Target, a toxin-antitoxin system toxin component, PIN family protein, from Pseudomonadota: MRLVLDTNTVISGLLWGGPSGQLIDAAETQGIELACSTALLAELEGVLSRPKFARQLVRRGLRAADLFDGYAALAVHVIPAETQRVCRDPDDDHVLACALAARADAVVSGDDDLLTLGSHQGIPILTAAQALKKLRSGA
Starting binder, an antibody Fv (H: heavy chain, L: light chain, each numbered sequentially): VH: EVQLVESGGGLVQPGGSLRLSCAASGFTFSKYVMSWVRQAPGKGLEWVSVIFNRGQILYADSVKGRFTISRHNSKNTLYLQMNSLRAEDTAVYYCARGWRSYRVWGQGTTVTVSS VL: DIVMTQSPSFLSASVGDRVTITCRASQGIGNFLAWYQQKPGKAPKLLIYAASTLQSGVPSRFSGSGSGTEFTLTISSLQPEDFATYYCQQSAGFPRHTFGQGTKLEIK

A model of the two together, with the target as the first chain:
Amino acid sequence: MRLVLDTNTVISGLLWGGPSGQLIDAAETQGIELACSTALLAELEGVLSRPKFARQLVRRGLRAADLFDGYAALAVHVIPAETQRVCRDPDDDHVLACALAARADAVVSGDDDLLTLGSHQGIPILTAAQALKKLRSGA
Amino acid sequence: EVQLVESGGGLVQPGGSLRLSCAASGFTFSKYVMSWVRQAPGKGLEWVSVIFNRGQILYADSVKGRFTISRHNSKNTLYLQMNSLRAEDTAVYYCARGWRSYRVWGQGTTVTVSS
Amino acid sequence: DIVMTQSPSFLSASVGDRVTITCRASQGIGNFLAWYQQKPGKAPKLLIYAASTLQSGVPSRFSGSGSGTEFTLTISSLQPEDFATYYCQQSAGFPRHTFGQGTKLEIK
Repeated sequence: MRLVLDTNTVISGLLWGGPSGQLIDAAETQGIELACSTALLAELEGVLSRPKFARQLVRRGLRAADLFDGYAALAVHVIPAETQRVCRDPDDDHVLACALAARADAVVSGDDDLLTLGSHQGIPILTAAQALKKLRSGA
Repeated sequence: EVQLVESGGGLVQPGGSLRLSCAASGFTFSKYVMSWVRQAPGKGLEWVSVIFNRGQILYADSVKGRFTISRHNSKNTLYLQMNSLRAEDTAVYYCARGWRSYRVWGQGTTVTVSS
Repeated sequence: DIVMTQSPSFLSASVGDRVTITCRASQGIGNFLAWYQQKPGKAPKLLIYAASTLQSGVPSRFSGSGSGTEFTLTISSLQPEDFATYYCQQSAGFPRHTFGQGTKLEIK
């Protein structure tokens, strides 16, 4: 099972855990693959550098560089061939392009714009909770 | 059942070489991150090296340049080539599945580096 | 490197006792902490990950707590099979994940 997590899902999992954190853990514990691209990694690095998240990292005793390097080492890197404009936010289009290049089984997001699409070229768009349920059932 | 079985340990002189193997069974080996962890006699555990399913490799500073981790996915086998061995490399070497936490371990193979 | 320091290094207790083992990190590690049990001549076994999440198949008498720099492993009622050495391990640092020096728990 191969998943593409949007940037907010990755950050939620790394900082707060929960369903997003359990999906990241499953890459080591249950043999799922997390796919990313240069564009998604650049976005992750940029968001972790923002003052809002810097304060959260200090409160938790975590370093942005360690979180980024850990996730980048864990994820499978793909190179998207082409990006179609589908979403209002161009960064959301990078998630869909990564999912296509990875031949992902799902995109995982809490973003309403992505969730409203429901799917993209046969790839379903799920919440973290829905993706966990799919992982446990093997469906 | 999920199993990891190490082999290749033994007695070697300082400056010598050994190659450790870890045979994996009961899971899809190519999908998992694999590590080597060692334990010196009467001491605690020390991470040695990791190889990710996409092929990225990391080493502890104490072994960098001397040890080489590799994997052969179609043979379900993890390797550790150990060169320029030192007395402080004396340990039980464990093959483990994981990197942030180690959920599956082998029984270990003993490497003794002594004159 | 993040140094993990366990206390006590040695603990003697009786079956039925409640025991607590502590682990301190030299810097904040969030909840990126695991606990392992190791019996003589055997490989370590994962008990707890993410500071407080019990690994599947581990008895509920084991629990973990803490965040940041200080963590505890608690065994609520010792059983004969619980006499072992216990290790904590951090996974917040990159690339090196480090272990505590261990706590040996023996029967009184």

Every structure and every change in binding described here is a computer model's prediction; none has been observed in an experiment.

Against the incumbent, here the starting design, the first step's substitution H:Y32L/H:R54Q/L:I29L/L:F32P is predicted to leave a far poorer binder, so the start stays. In the incumbent, H:Y32 in CDR-H1 rests against target Q30 and G31, while the side chain of H:R54 in CDR-H2 hydrogen-bonds to the backbone of target A72, A73 and A75. In CDR-L1, L:F32 covers target L62 and L67, and L:I29 sits at the edge of the contact. The model finds no settled placement for the variant, so there are no new contacts to compare. One likely problem is that proline cannot replace the aromatic surface of L:F32, but four changes came together and none can be blamed alone.

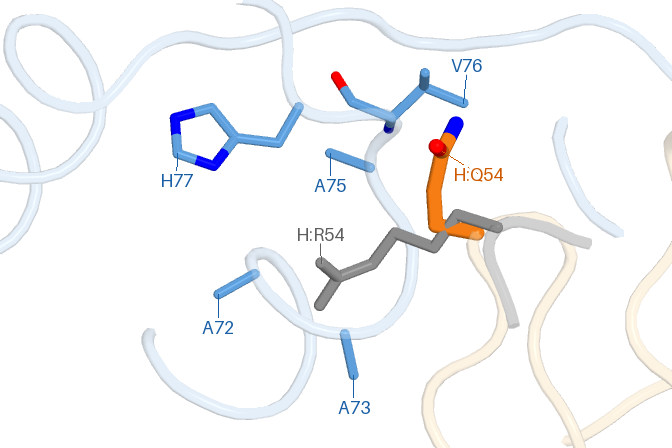
H:R54Q near target A72, A73, A75 and H77, with the old side chain in gray, the new one in orange, the target in blue, and the variant laid onto the earlier pose. These views use one predicted model apiece and draw its polar contacts as dashes; the text goes by what most predictions agree on, which may be fewer bonds.

For binding to the target, the next step's substitution, L:G30L, is predicted to be strongly detrimental, and the incumbent stands. L:G30 lies in CDR-L1, where its backbone hydrogen-bonds with the backbone of target R60. Again the model cannot settle on a docked arrangement. Glycine has no side chain, so leucine's bulk probably crowds this close backbone contact. Here a single change accounts for the whole predicted loss.

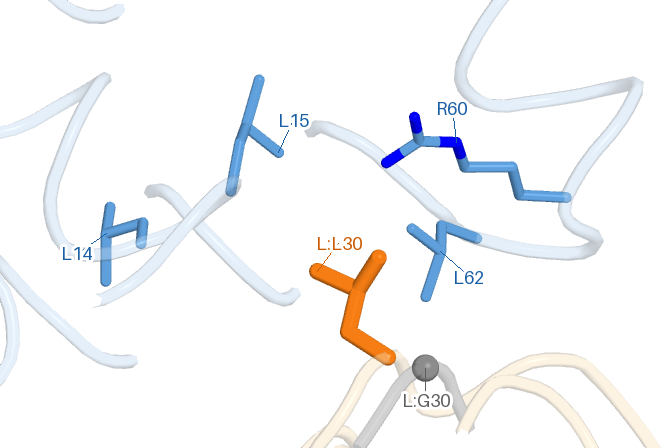
L:G30L beside target L14, L15, R60 and L62.

Computationally, the binder carrying L:Y49E/L:G93L/L:F94Y compares very unfavorably with the incumbent, which is kept. L:Y49, a framework residue, only grazes target D25, and L:G93 in CDR-L3 only grazes target D66. Its neighbor L:F94 does more, lying against target D66, D69 and G70. No reliable pose emerges for the variant. Glutamate at L:49 would put a negative charge near the negative D25, a plausible source of repulsion, though the three changes cannot be separated.

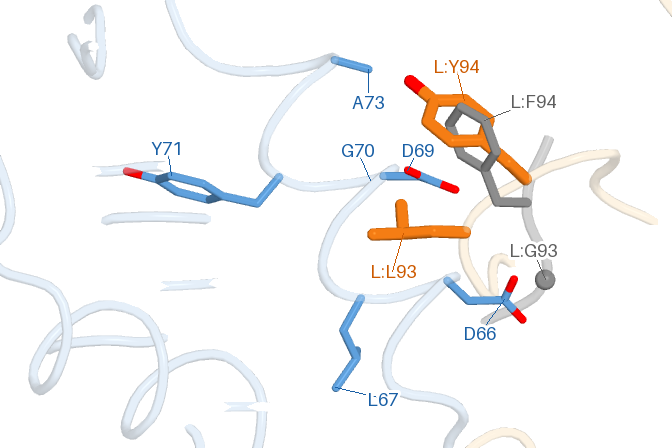
L:F94Y and L:G93L near target D66, L67, D69 and G70, with the variant laid onto the earlier pose.

The fourth step's mutant, H:F52M/H:N53V/H:R100M/L:G93D, is classed by the model as strongly affinity-reducing, and the incumbent holds. In CDR-H2, H:F52 rests against target A73 and L74, and H:N53 lightly touches E33 and L74. In CDR-H3, H:R100 forms a salt bridge with target E28, and its backbone hydrogen-bonds to the same residue. The variant has no dependable pose. Methionine carries no charge and cannot keep that salt bridge, which may be part of the trouble, but the other three changes are not ruled out.

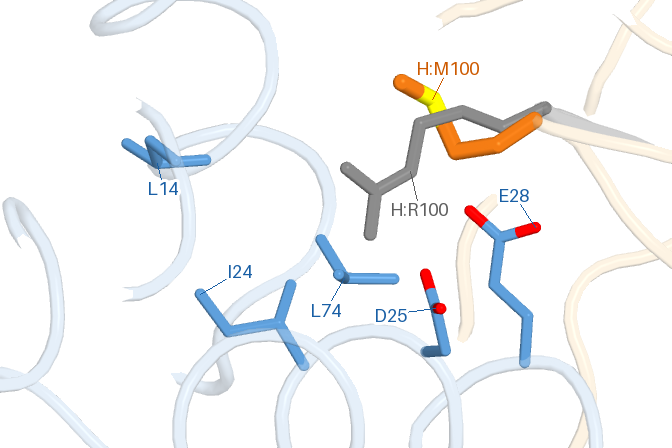
H:R100M near target L14, I24, D25 and E28, with the variant laid onto the earlier pose.

Per the run, H:Y32F/H:N53K/H:R54N/H:L58F appears to boost binding, and this predicted gain makes it the new incumbent. H:F32 now lies against target E28 and T29 as well as Q30 and G31. The side chain of H:K53 hydrogen-bonds to the backbone of target A27 and I32, where asparagine made only slight contact. H:N54 keeps the hydrogen bonds to the backbone of A72, A73 and A75 but loses arginine's packing against A73. H:F58 touches nothing steadily, as H:L58 did before it. Elsewhere, H:R103 gains a salt bridge with target D25. Lysine's longer, polar reach may help, but the gain belongs to the set.

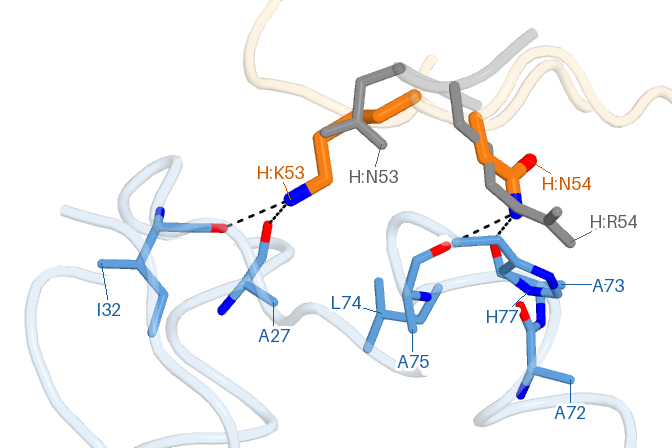
H:R54N and H:N53K near target A27, I32, A72, A73 and A75.

Against this incumbent, H:K53R/H:N54T/L:Y49R/L:A92L is predicted to leave a poorer binder, and it is not carried forward. H:R53 keeps its side chain's hydrogen bond to the backbone of target I32 and rests on E33, but loses the one to A27. H:T54 gives up its predecessor's hydrogen bonds and merely brushes A75. The light chain gains contacts: L:R49 forms salt bridges with target D25 and E28, and L:L92 covers L62 and D66. Meanwhile H:R103 loses its salt bridge with D25. Perhaps two positive arginines compete for one acidic residue, so that the new bond partly replaces an old one.

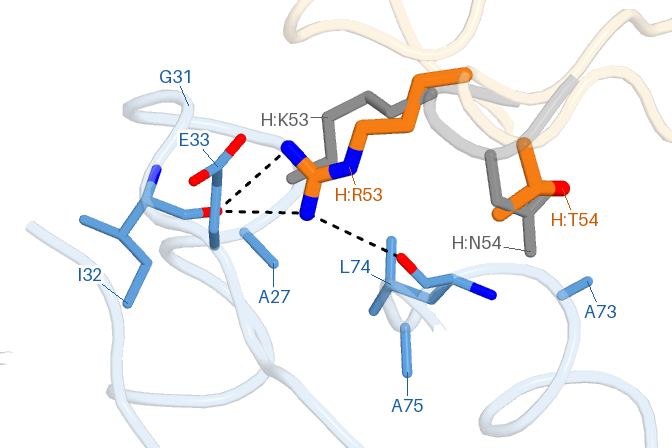
H:K53R and H:N54T near target A27, I32, E33, A73 and A75.

For binding to the target, H:F52Y is predicted to be detrimental, and the incumbent remains. This CDR-H2 phenylalanine lies against target A73 and L74; tyrosine keeps A73 but loses L74. Nearby, H:N54 drops its hydrogen bond to the backbone of A73, and H:Q56 no longer rests on that residue. The two side chains differ by one hydroxyl, so the likely reason is that a polar group is less at home against alanine and leucine.

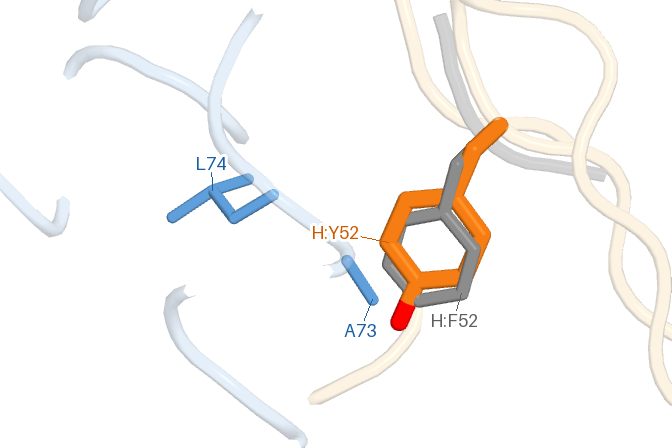
H:F52Y against target A73 and L74.

Computationally, the binder carrying L:G30S compares unfavorably with the incumbent, which stays in place. This is the CDR-L1 glycine again, now with a much smaller replacement than leucine. Serine rests against target L62, but the backbone-to-backbone hydrogen bond with R60 is gone. Even a small side chain may disturb the close approach that glycine allows, and the new contact does not appear to make up for it.

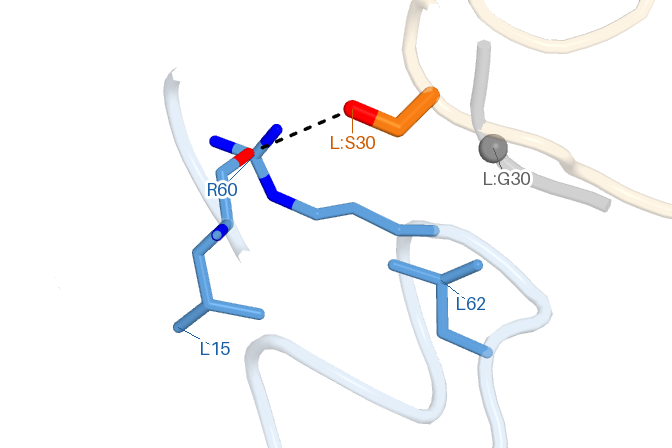
L:G30S near target L15, R60 and L62.

The mutant H:Q56K/H:W99H/L:N31D is classed by the model as affinity-enhancing, and it becomes the incumbent. In CDR-H2, H:K56 still touches target A73 and adds a salt bridge with D69. In CDR-H3, H:H99 keeps the backbone hydrogen bond to E28 but not tryptophan's packing on G70, which H:F52 now covers. In CDR-L1, the side chain of L:D31 hydrogen-bonds to the backbone of G18, where asparagine had no steady contact. The whole pose shifts: H:V33 now meets E28 through backbone and side chain, while H:F32, H:K53 and H:N54 each lose a contact. Lysine's positive charge suits the acidic D69, yet the credit is shared among three changes.

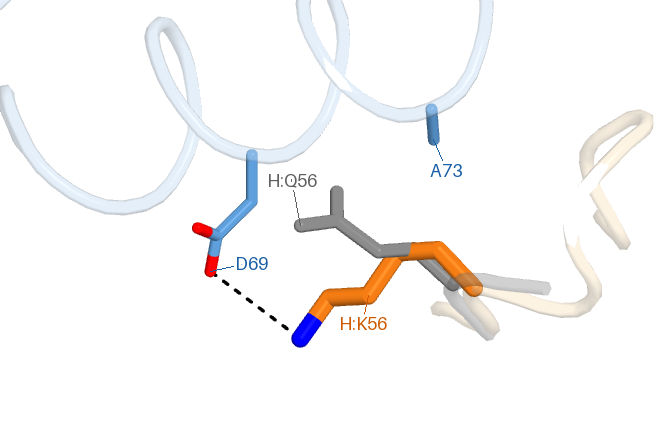
H:Q56K near target D69 and A73, with the old binder laid onto the new pose.

Per the run, L:A92L appears to compromise binding, so the prediction leaves the incumbent as it was. The CDR-L3 alanine only skims target L62. Leucine lies against L15, R60 and L62, and L:F32 also reaches L14. On contacts alone this looks like an improvement, and nothing listed explains the predicted loss. More buried surface is not always better; the larger side chain may carry a cost that a contact list does not show.

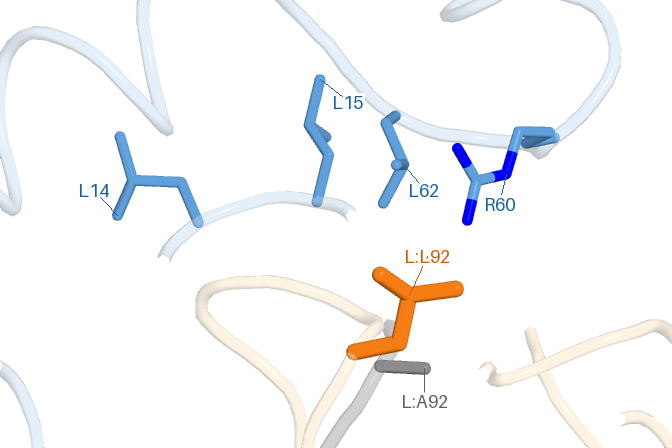
L:A92L near target L14, L15, R60 and L62.

Against the incumbent, H:N54R is predicted to leave a better binder, and it is carried forward. In the shifted pose, H:N54 touches only target A73. Arginine rests on both A73 and H77, and its backbone hydrogen-bonds with that of A73; in CDR-H3, the backbone of H:S101 also gains a hydrogen bond to D25. Arginine's greater length probably lets it reach H77. This residue was present at the start and left as part of a favorable set, so that earlier gain never showed asparagine to be better by itself.

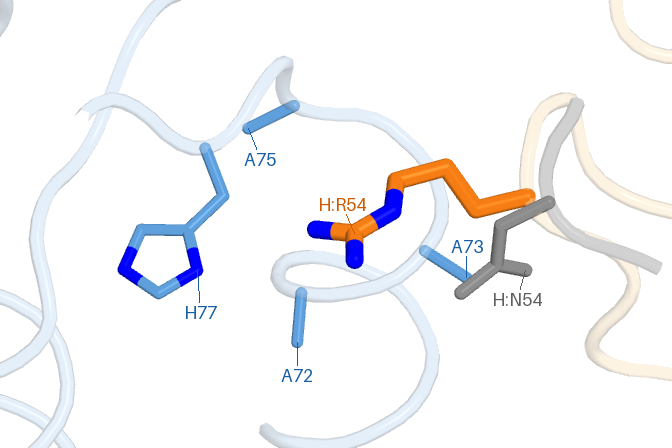
H:N54R near target A72, A73, A75 and H77.

For binding to the target, H:K53S/H:R100L/L:D31L is predicted to be strongly detrimental, and the incumbent stays. H:S53 has no steady contact, whereas H:K53 bonds to the backbone of target A27, I32 and A73 and rests on L74. H:L100 keeps the backbone hydrogen bond to E28 but loses the side chain's bond to the backbone of G13. L:L31 loses aspartate's bond to G18. The pose shifts, and H:R54 ends up near the like-charged target R2, though it also pairs with E33. All three replacements remove polar side chains that were hydrogen-bonding, which probably matters, in proportions the step cannot reveal.

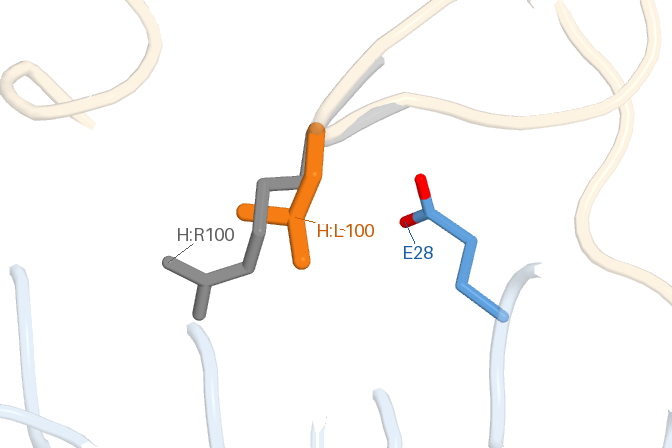
H:R100L near target E28, with the old binder laid onto the new pose.

Computationally, the binder carrying H:V33G/H:R97M/H:S101A/L:Y49R compares very unfavorably with the incumbent, which is retained. H:G33 loses valine's contacts with target E28, and H:M97 loses arginine's with T29. H:A101 cannot make serine's side-chain hydrogen bond to D25 and only skims E28. L:R49 leaves Q22 and forms a salt bridge with D25, as does H:R100, while H:R103 loses its own. As before, crowding several arginines around one aspartate may simply trade one bond for another, but four changes are entangled here.

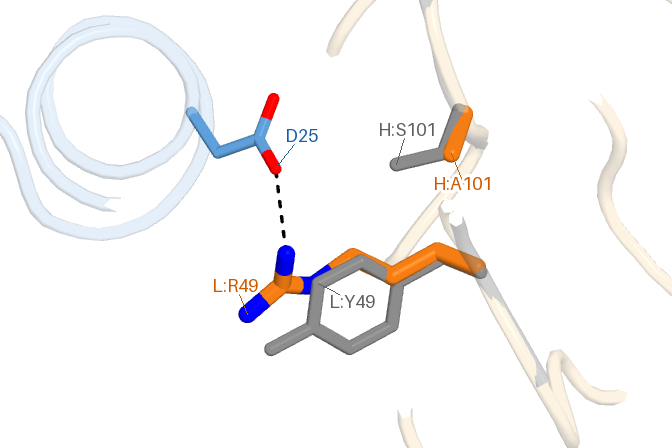
L:Y49R and H:S101A near target D25, with the old binder laid onto the new pose.

The mutant L:T53N is classed by the model as affinity-neutral, so the incumbent is not replaced. In CDR-L2, the side chain of L:T53 hydrogen-bonds to target Q22; asparagine only grazes Q22 and R136. Both residues are small and polar, and the lost bond seems to contribute little to predicted binding.

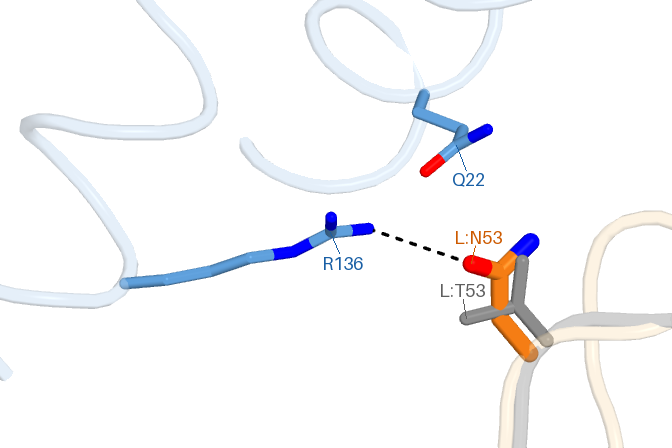
L:T53N near target Q22 and R136.

Per the run, H:R54I appears to compromise binding badly, and that prediction leaves the incumbent in place. Isoleucine rests on target V76 but loses arginine's contacts with A73 and H77. The pose shifts too: H:V33 loses its backbone bond with E28, and H:F52 leaves G70, although L:F32 picks up L62 and L67. Isoleucine is shorter and uncharged, so it probably cannot do arginine's work here.

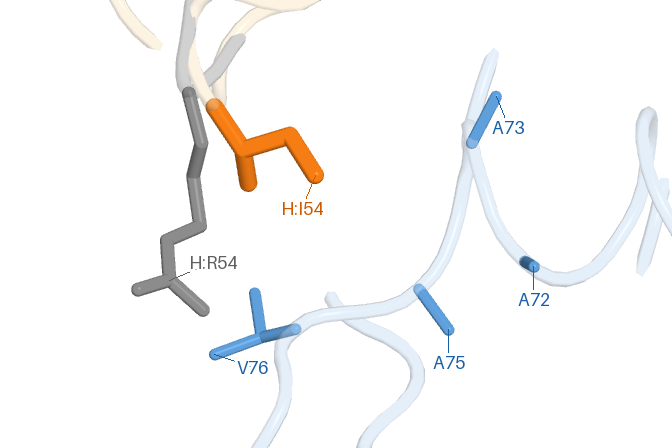
H:R54I near target A72, A73, A75 and V76, with the old binder laid onto the new pose.

The best design overall is the one set by H:N54R, predicted to bind far better than the start. It differs from the start by H:Y32F, H:N53K, H:Q56K, H:L58F, H:W99H and L:N31D, with H:54 back to its original arginine.

Best design: VH: EVQLVESGGGLVQPGGSLRLSCAASGFTFSKFVMSWVRQAPGKGLEWVSVIFKRGKIFYADSVKGRFTISRHNSKNTLYLQMNSLRAEDTAVYYCARGHRSYRVWGQGTTVTVSS VL: DIVMTQSPSFLSASVGDRVTITCRASQGIGDFLAWYQQKPGKAPKLLIYAASTLQSGVPSRFSGSGSGTEFTLTISSLQPEDFATYYCQQSAGFPRHTFGQGTKLEIK

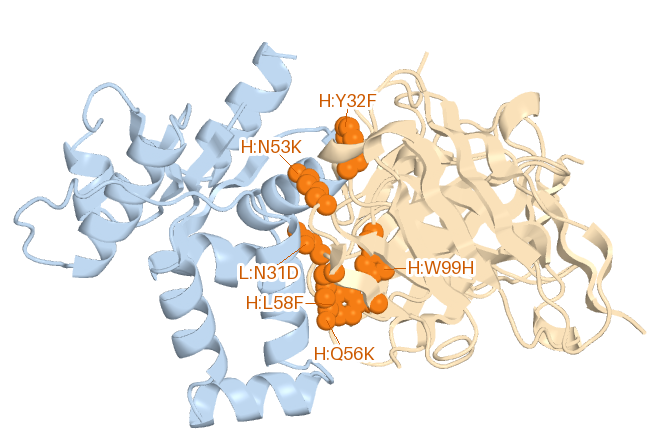
The whole final complex, with the target in pale blue, the binder in pale orange, and the side chains that differ from the start as orange spheres.

What does this target want from a binder? The clearest predictions come from single changes. They favor phenylalanine over tyrosine at H:52, against A73, L74 and G70; glycine at L:30, where both leucine and serine lose; and alanine over leucine at L:92. In the final pose they favor a long, charged arginine at H:54 over asparagine or isoleucine. L:53 tolerates threonine or asparagine.

Other lessons rest on grouped changes and are less certain. The predictions favor positive side chains facing the target's acidic residues: lysine at H:56 for D69, and arginines at H:100 and H:103 around D25 and E28. Lysine at H:53 and aspartate at L:31 seem well placed to bond to exposed backbone, and H:V33, H:R97 and H:S101 support the same region. What the predictions advise against is bulk at L:30, oily replacements for the polar residues at H:54, and, more tentatively, a further arginine at L:49 competing for D25. Above all, a new contact is worth only what it adds after the old ones it displaces are counted.